A Helical Minibinder for an F-box Associated Protein from Capsella rubella

The starting design was an 82-residue minibinder that laid its first two helices across the strands and loops of its target, an F-box associated domain-containing protein from Capsella rubella.

Target sequence: MEGVNSEKRNGKVRCSFGYDPLGEQFKVLRITWLRKGTQEWLGEYHVLTLGTGNLSWRKIQCRILHYPLEDNGICINGVLYYPARLSTGKHTMVCFDVRSEKFFIANID

Starting design: EIKKKSINEIIKEFIKVIPELIEEVDSTDIFKLIKNFLKNLKANGLDEEIPESLTKIFSKDDDGDDDDEKILEILEKFLKLV

Folding the sequences together gives this model.
Amino acid sequence: MEGVNSEKRNGKVRCSFGYDPLGEQFKVLRITWLRKGTQEWLGEYHVLTLGTGNLSWRKIQCRILHYPLEDNGICINGVLYYPARLSTGKHTMVCFDVRSEKFFIANID
Amino acid sequence: EIKKKSINEIIKEFIKVIPELIEEVDSTDIFKLIKNFLKNLKANGLDEEIPESLTKIFSKDDDGDDDDEKILEILEKFLKLV
């Protein structure tokens, strides 16, 4: 029973703009949170590098399944910070290193 | 020589991908996306190169979510200023 409702896009997209000052690169992080039926959510993570003349999204892997709460991420010194909901239901601050394109959880007291 | 990208070119490329974002799912707020994008340019000291026509349009309070079609028209006009 695979592929049912693959045409429908019931979900949300969150985008945040990041800047890597060392590499002088501008990137857009796109996180798509798609609902597959009533029981399962699928997260997709894409990055676009601006300034190349080629507007092609690259899919990237994220070991920490999460979804940003809003489109209000803040980029500071090459790291994009945004509050997000983890698959466990917890809310935390996620960090995205713009140059390495890696995700981590910020330490919160 | 240093290969610096024009901020105007960066802004235009971001605006060009917005239609893909709104067609993928039904919950994209274009006005908020652009406002956050401009805010991050400012936070990184890159706001001096943002065109006044664009900052003027998106500096207004609470008007951007009335009609996505109007927002797209504004963006199309901005893209033609190349």

Helix 1 rested on a hydrophobic patch that included target Phe26, Leu48, Leu50, Leu55 and Trp57. Helix 2 covered target Cys15 and Phe17 and reached the target loop at Asp71 to Gly73. All structures and binding effects were computed with a model, and none was measured. Each mutant was built on and compared with the best design so far, called the template. Mutations always refer to the binder.

The first mutant combined Lys5→Tyr, Val17→Ile, Glu20→Gln and Phe37→Asn. Lys5 had touched target Gly51, Val17 had sat among target Leu48, Leu55 and Trp57, Glu20 had hydrogen-bonded to that tryptophan, and Phe37 had met target Phe17. The modelled interaction became far weaker, and the binder could not be placed reliably. Exchanging an aromatic ring for a small amide at position 37 was one plausible cost.

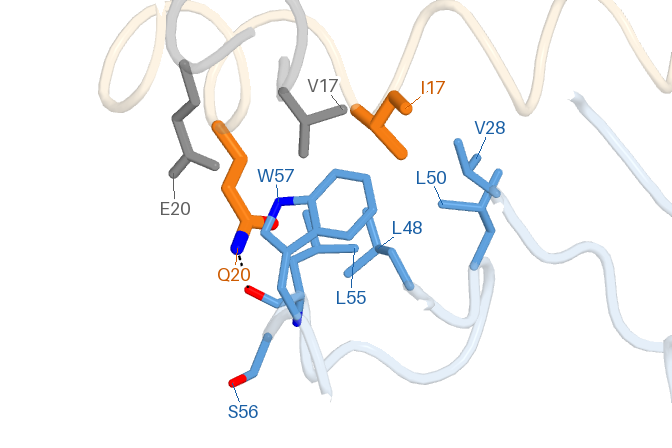
Val17→Ile and Glu20→Gln near target Leu48, Leu55 and Trp57, with old side chains gray, new ones orange and target residues blue. These views use one predicted model apiece and draw its polar contacts as dashes; the text counts only contacts that most of the models share.

Lys5→Leu, Glu13→Arg and Leu46→Arg came next. Besides the lysine's contact with target Gly51, these replaced Glu13's hydrogen bonds to the backbone of target Gly51 and Gly53, and Leu46's contact with target Phe26. The set was predicted to impair binding and left the pose uncertain. Arginine cannot accept hydrogen bonds as a carboxylate does, which may have unsettled the loop contact.

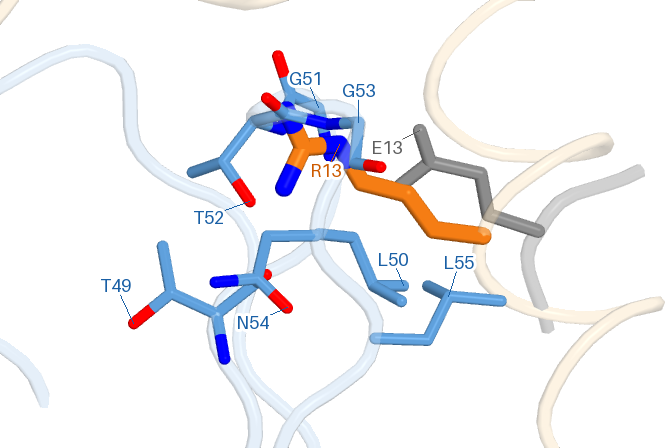
Glu13→Arg beside target Gly51, Gly53 and Leu55.

Glu13→Arg was then paired with Glu24→Leu and Leu46→Asn. Binder Glu24 had formed salt bridges with target Arg9 and Arg30, though it lay near the like charge of target Glu44. The calculation showed no real preference, and the template stayed. The binder took a different pose, with Arg13 reaching target Glu24 and Phe26, Leu24 meeting target Leu48, and Asn46 lacking a steady partner. These new contacts may have offset the lost ones.

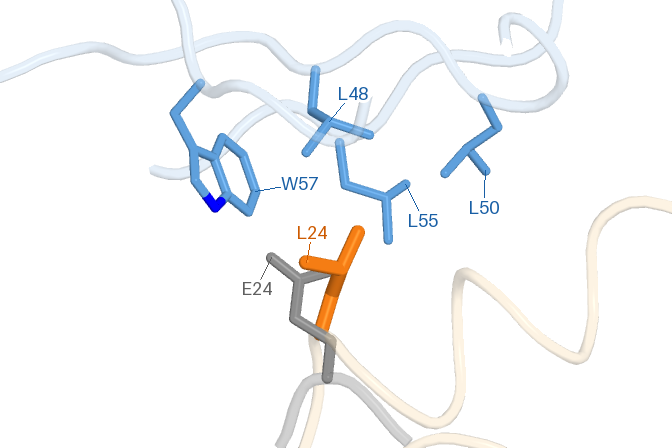
Glu24→Leu with target Leu48, Leu55 and Trp57.

The fourth mutant carried Ile10→Phe, Ser27→Asp and Leu33→Phe. Ile10 had nestled against target Phe17, Phe26 and Leu50, Ser27 had grazed target Gly11 to Val13, and Leu33 had contacted target Cys15 and Asp71. It underperformed in silico. Phe10 traded target Phe17 for Gly51, Phe33 lay against target Cys15, Phe17 and Val28, and Asp27 had no lasting contact. The rings found partners but may have been too bulky for a close fit.

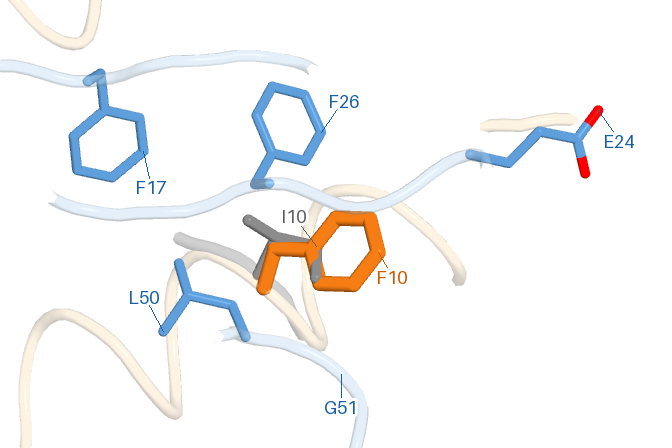
Ile10→Phe among target Phe17, Phe26 and Leu50.

Lys5→Gln, Glu13→Val, Asp26→Asn and Leu41→Ser altered the two residues at target Gly51, a faint contact from Asp26 to target Arg9 and Gly11, and Leu41's contact with target Phe17. By the model, this mutant was much less likely to bind. No dependable pose emerged. Valine's side chain cannot hydrogen-bond and serine offers little nonpolar surface, so both helices may have lost their grip.

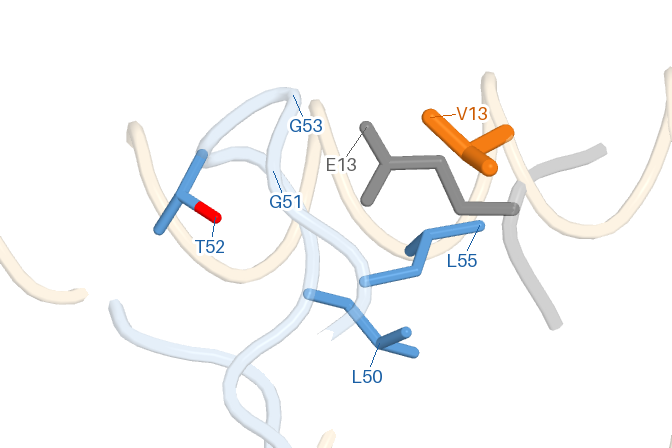
Glu13→Val next to target Gly51, Gly53 and Leu55.

In the sixth mutant, Ile10→Phe and Glu13→Pro changed neighbors facing target Leu50 and Gly51, while Asp26→Val and Leu33→Ile changed residues near target Gly11 and Cys15, respectively. The calculation strongly disfavored it and could not settle on a placement. Proline probably distorted helix 1, besides removing the glutamate's hydrogen bonds.

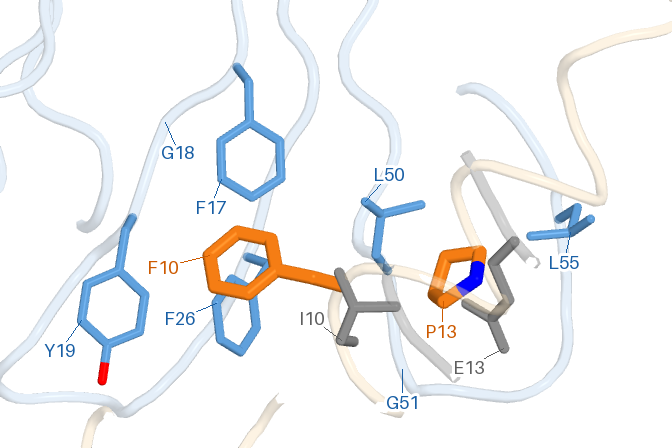
Ile10→Phe and Glu13→Pro near target Phe26, Leu50 and Gly51.

Asp26→Glu was tested with Asn36→Leu, Phe37→Thr and Leu41→Phe. Asp26 had been peripheral, Asn36 had hydrogen-bonded to the backbone of target Gly73, and the other two had covered target Phe17. Binding was predicted to be severely impaired, with no trustworthy pose. Losing both a polar anchor and the ring at position 37 could account for this.

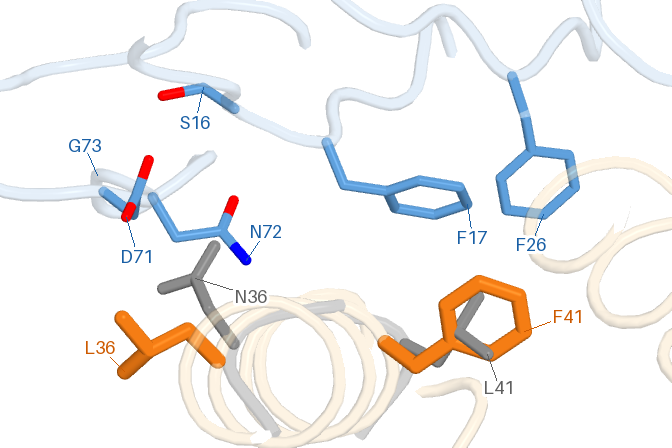
Asn36→Leu and Leu41→Phe around target Phe17, Phe26 and Gly73.

Another mutant joined Ile10→Phe, at the hydrophobic patch, and Ser27→Arg, at the rim, with Asn36→Tyr and Asn44→Tyr. The asparagines had bonded to the backbone of target Gly73 and Cys75, respectively. The modelled interaction weakened. Tyr36 kept the Gly73 bond, Tyr44 bonded to the backbone of target Phe17, Phe10 met target Tyr19 and Phe26, and Arg27 found no steady partner. The pose shifted, however, and binder Val17 lost target Leu55 and Trp57, suggesting that the added bulk displaced helix 1.

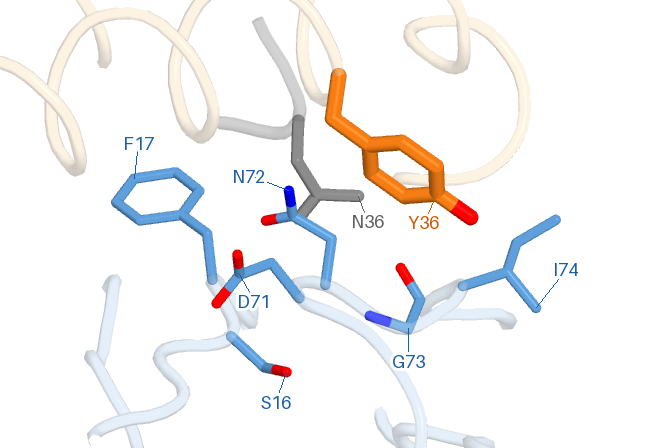
Asn36→Tyr beside target Asn72, Gly73 and Ile74.

The ninth mutant comprised Ile10→Met, Glu20→Phe, Asn36→Gln and Asn40→Leu. Ile10 had reached target Phe26, Glu20 had bonded to target Trp57, and both asparagines had bonded to the backbone of target Gly73, with Asn40 also reaching that of Cys75. The model judged binding less likely and left the arrangement unresolved. Nonpolar side chains at positions 20 and 40 could not have preserved those hydrogen bonds, a possible contribution.

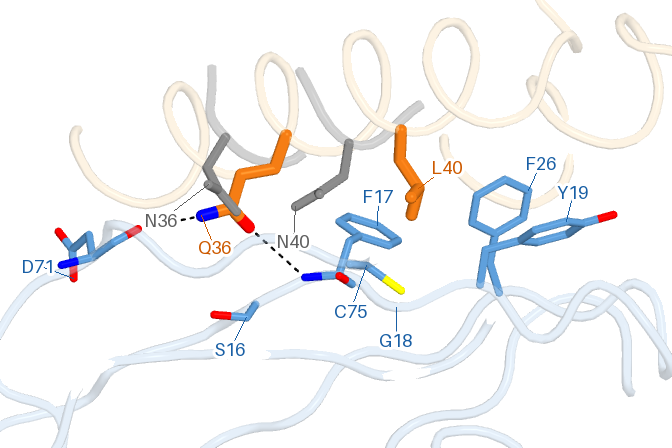
Asn40→Leu and Asn36→Gln near target Phe17, Asp71 and Cys75.

Ile10→Val, Val25→Ala and Asn40→Ala each shortened a side chain. The originals had contacted, in turn, the target's hydrophobic patch, its Gly11 to Val13 stretch, and its backbone at Gly73 and Cys75. Predicted binding was essentially unchanged, so the template was retained. Val10 kept target Phe26 and Leu50, Ala25 kept only target Val13, and Ala40 lay against target Phe17 and Phe26. Asn40's hydrogen bonds thus seemed replaceable, at least in this setting.

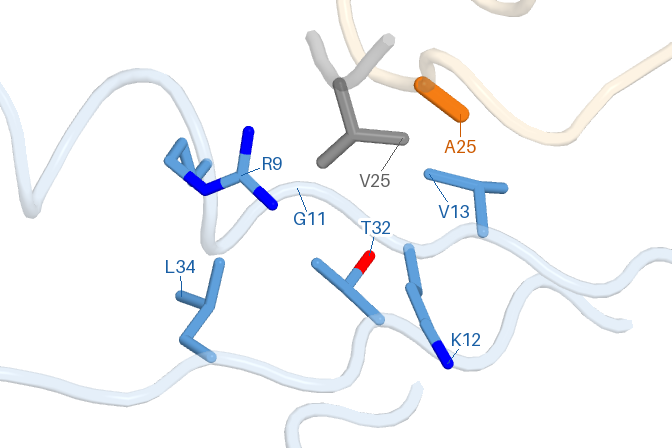
Val25→Ala facing target Gly11, Lys12 and Val13.

Ile10→Val then appeared with Ser27→Phe and Asn36→Gln, again changing residues at target Phe26, the Val13 rim and Gly73. This mutant outperformed the starting design in silico and became the template. In a shifted pose, Val10 touched target Phe26, Leu50 and Gly51, Gln36 bonded to the backbone of both target Phe17 and Gly73, and binder Asp29 gained a salt bridge to target Arg14. Phe27 made no steady contact. Glutamine's reach may have helped bridge two target segments, although neither it nor Val10 had brought a gain in earlier combinations.

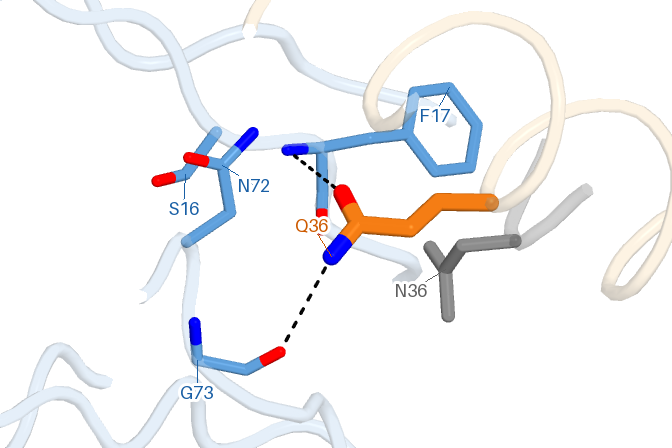
Asn36→Gln with target Phe17, Asn72 and Gly73.

That template received Glu1→Ser, Glu9→Gln, Thr28→Lys and Asp29→Asn. Glu1 and Thr28 had lacked steady contacts, Glu9 had touched target Gly51, and Asp29 had paired with target Arg14. The mutations were predicted to improve binding, and all four were carried forward. Asn29 hydrogen-bonded to the backbone of target Cys15 and Asp71, Ser1 made a backbone hydrogen bond with target Glu24, Gln9 stayed on target Gly51, and Lys28 brushed target Asp71. Removing negative charge near that aspartate may have helped, even though binder Asp26 now approached it.

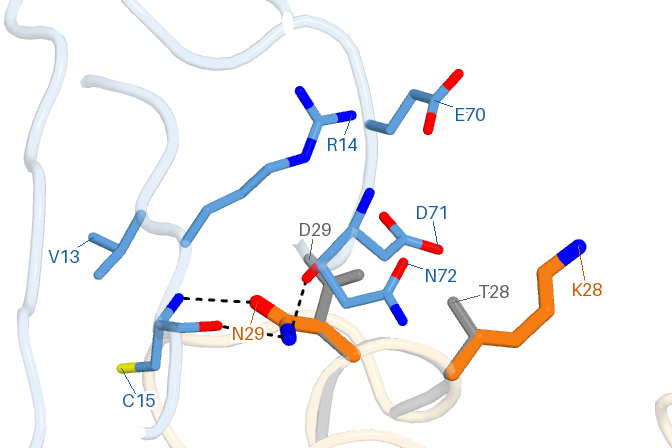
Asp29→Asn and Thr28→Lys near target Arg14, Cys15 and Asp71.

Glu24→Arg, Val25→Tyr and Asn40→His followed. The first two positions had rested on target Val13, and Asn40 now lay against target Phe17 and Tyr19. The modelled interaction weakened sharply. Arg24 had no stable contact, Tyr25 kept target Val13, and His40 kept only target Phe17. Binder Leu21 and Asn29 both lost their contacts with target Cys15, so the larger side chains may have pried this region apart.

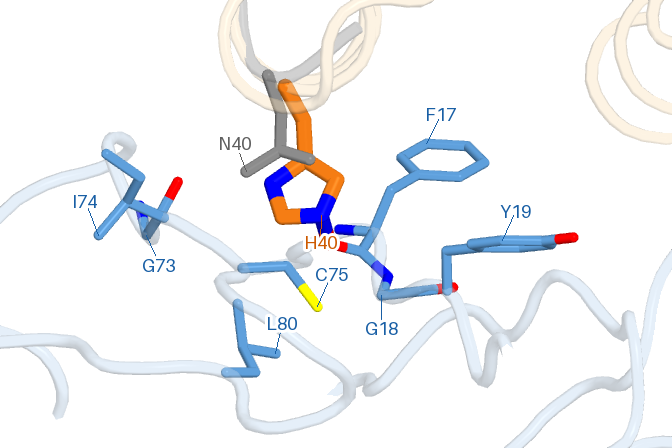
Asn40→His beside target Phe17 and Tyr19.

The next mutant held Glu13→Asn, Lys28→Ile, Asn29→Arg and Lys32→Ser. Glu13 had still gripped the target's Gly51 loop, Lys28 and Asn29 had lain by target Asp71, and Lys32 had formed a salt bridge with it. It fell far below the template in silico, and its position could not be determined. Backbone hydrogen bonds from positions 13 and 29 were probably lost together.

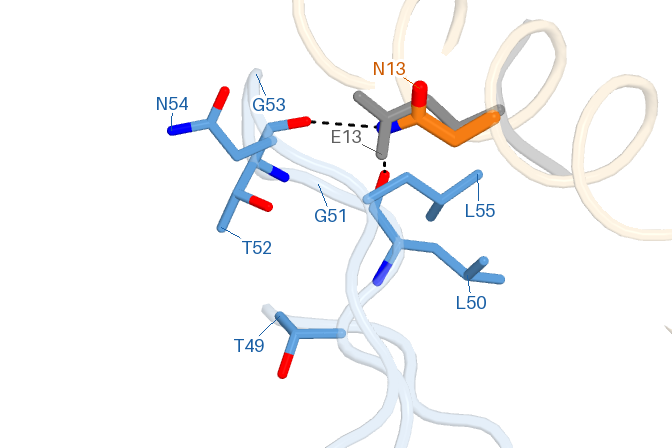
Glu13→Asn alongside target Gly51, Gly53 and Leu55.

Lys32→Gly, Asn40→Ser and Leu72→Met removed that salt bridge, shortened the residue over target Phe17 and Tyr19, and changed a helix 4 position with no steady target contact. The calculation favored this mutant, making it the template. Gly32 only skimmed target Asn72, Ser40 stayed on target Phe17, and Met72 remained out of contact. Binder Val17 regained target Trp57, while Gln36 gained contacts with target Phe17 and Asn72. Smaller side chains may have let the helices settle closer.

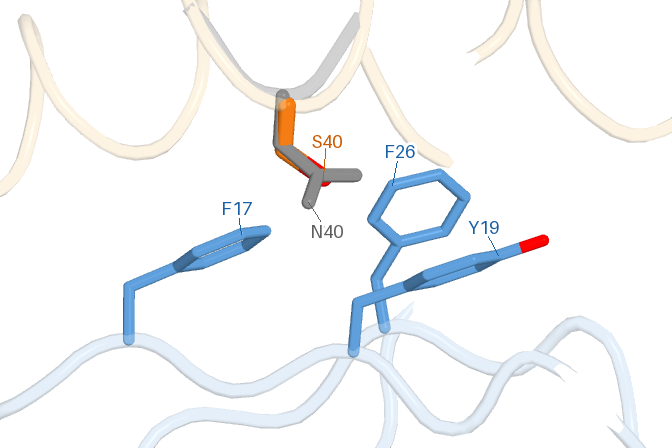
Asn40→Ser with target Phe17, Tyr19 and Phe26.

Val10→His, Val17→Phe, Phe37→Arg and Asn44→Phe were then introduced together. Val10 and Phe37 had shared target Phe26, Val17 had touched target Leu48 and Trp57, and Asn44 had met target Tyr19. Binding became far less likely according to the model, which offered no credible pose. Placing polar or charged groups on the hydrophobic patch while enlarging position 17 was a likely cause.

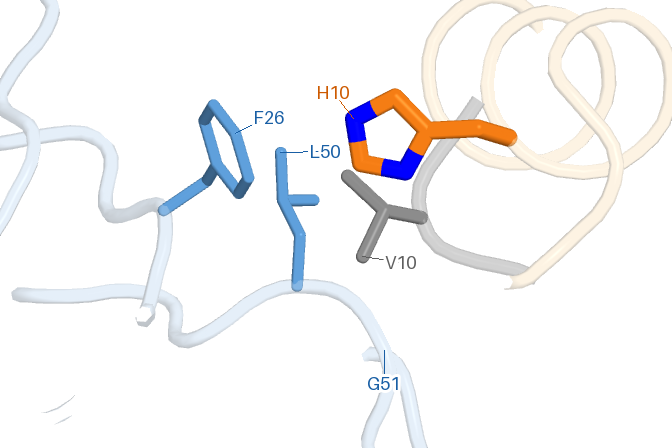
Val10→His near target Phe26, Leu50 and Gly51.

Glu13→Ala, Phe37→Tyr and Ser40→Lys replaced the hydrogen-bonding partner of target Gly51 and Gly53 and two residues lying on target Phe17. A large loss of binding was predicted, and the pose was undefined. Alanine could not maintain the loop bonds, and the added hydroxyl and charge may have fitted poorly against the target's ring.

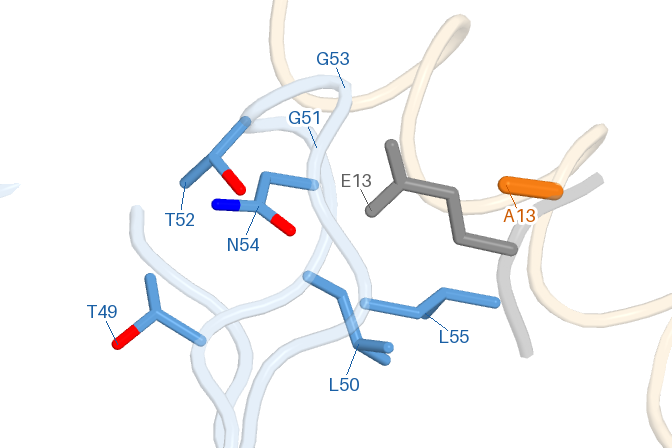
Glu13→Ala beside target Gly51, Gly53 and Leu55.

The best design overall was the fifteenth mutant, which carried Glu1→Ser, Glu9→Gln, Ile10→Val, Ser27→Phe, Thr28→Lys, Asp29→Asn, Lys32→Gly, Asn36→Gln, Asn40→Ser and Leu72→Met. It far outperformed the starting design in silico, and its interface was modelled with confidence.

Final design: SIKKKSINQVIKEFIKVIPELIEEVDFKNIFGLIKQFLKSLKANGLDEEIPESLTKIFSKDDDGDDDDEKIMEILEKFLKLV

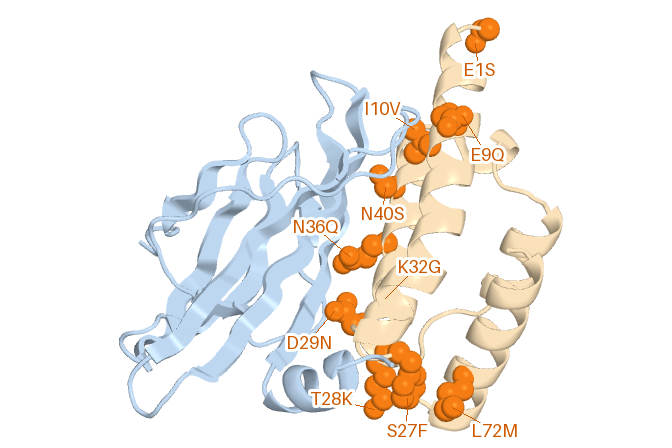
The final complex, with the target pale blue, the binder pale orange and side chains that differ from the start shown as orange spheres.

Because mutations always came in groups, the preferences at individual positions remained inferences. On helix 1, the predictions favored compact aliphatic side chains: Val10 against target Phe26 and Leu50, Val17 against target Leu48 and Trp57, and the unvaried Leu21 against target Cys15 and Trp57. On helix 2, they favored Leu33 and Phe37 over target Phe17, with a small neighbor such as Ser40. Around this nonpolar core, they favored polar side chains that reached the target backbone: Glu13 to Gly51 and Gly53, Asn29 to Cys15 and Asp71, and Gln36 to Gly73. Salt bridges from binder positions 29 and 32 appeared dispensable. The calculation disfavored every mutant that replaced Phe37 or put a ring at position 10 or a larger residue at 17 or 40, and it tolerated the loss of Glu13 only once, in a different pose.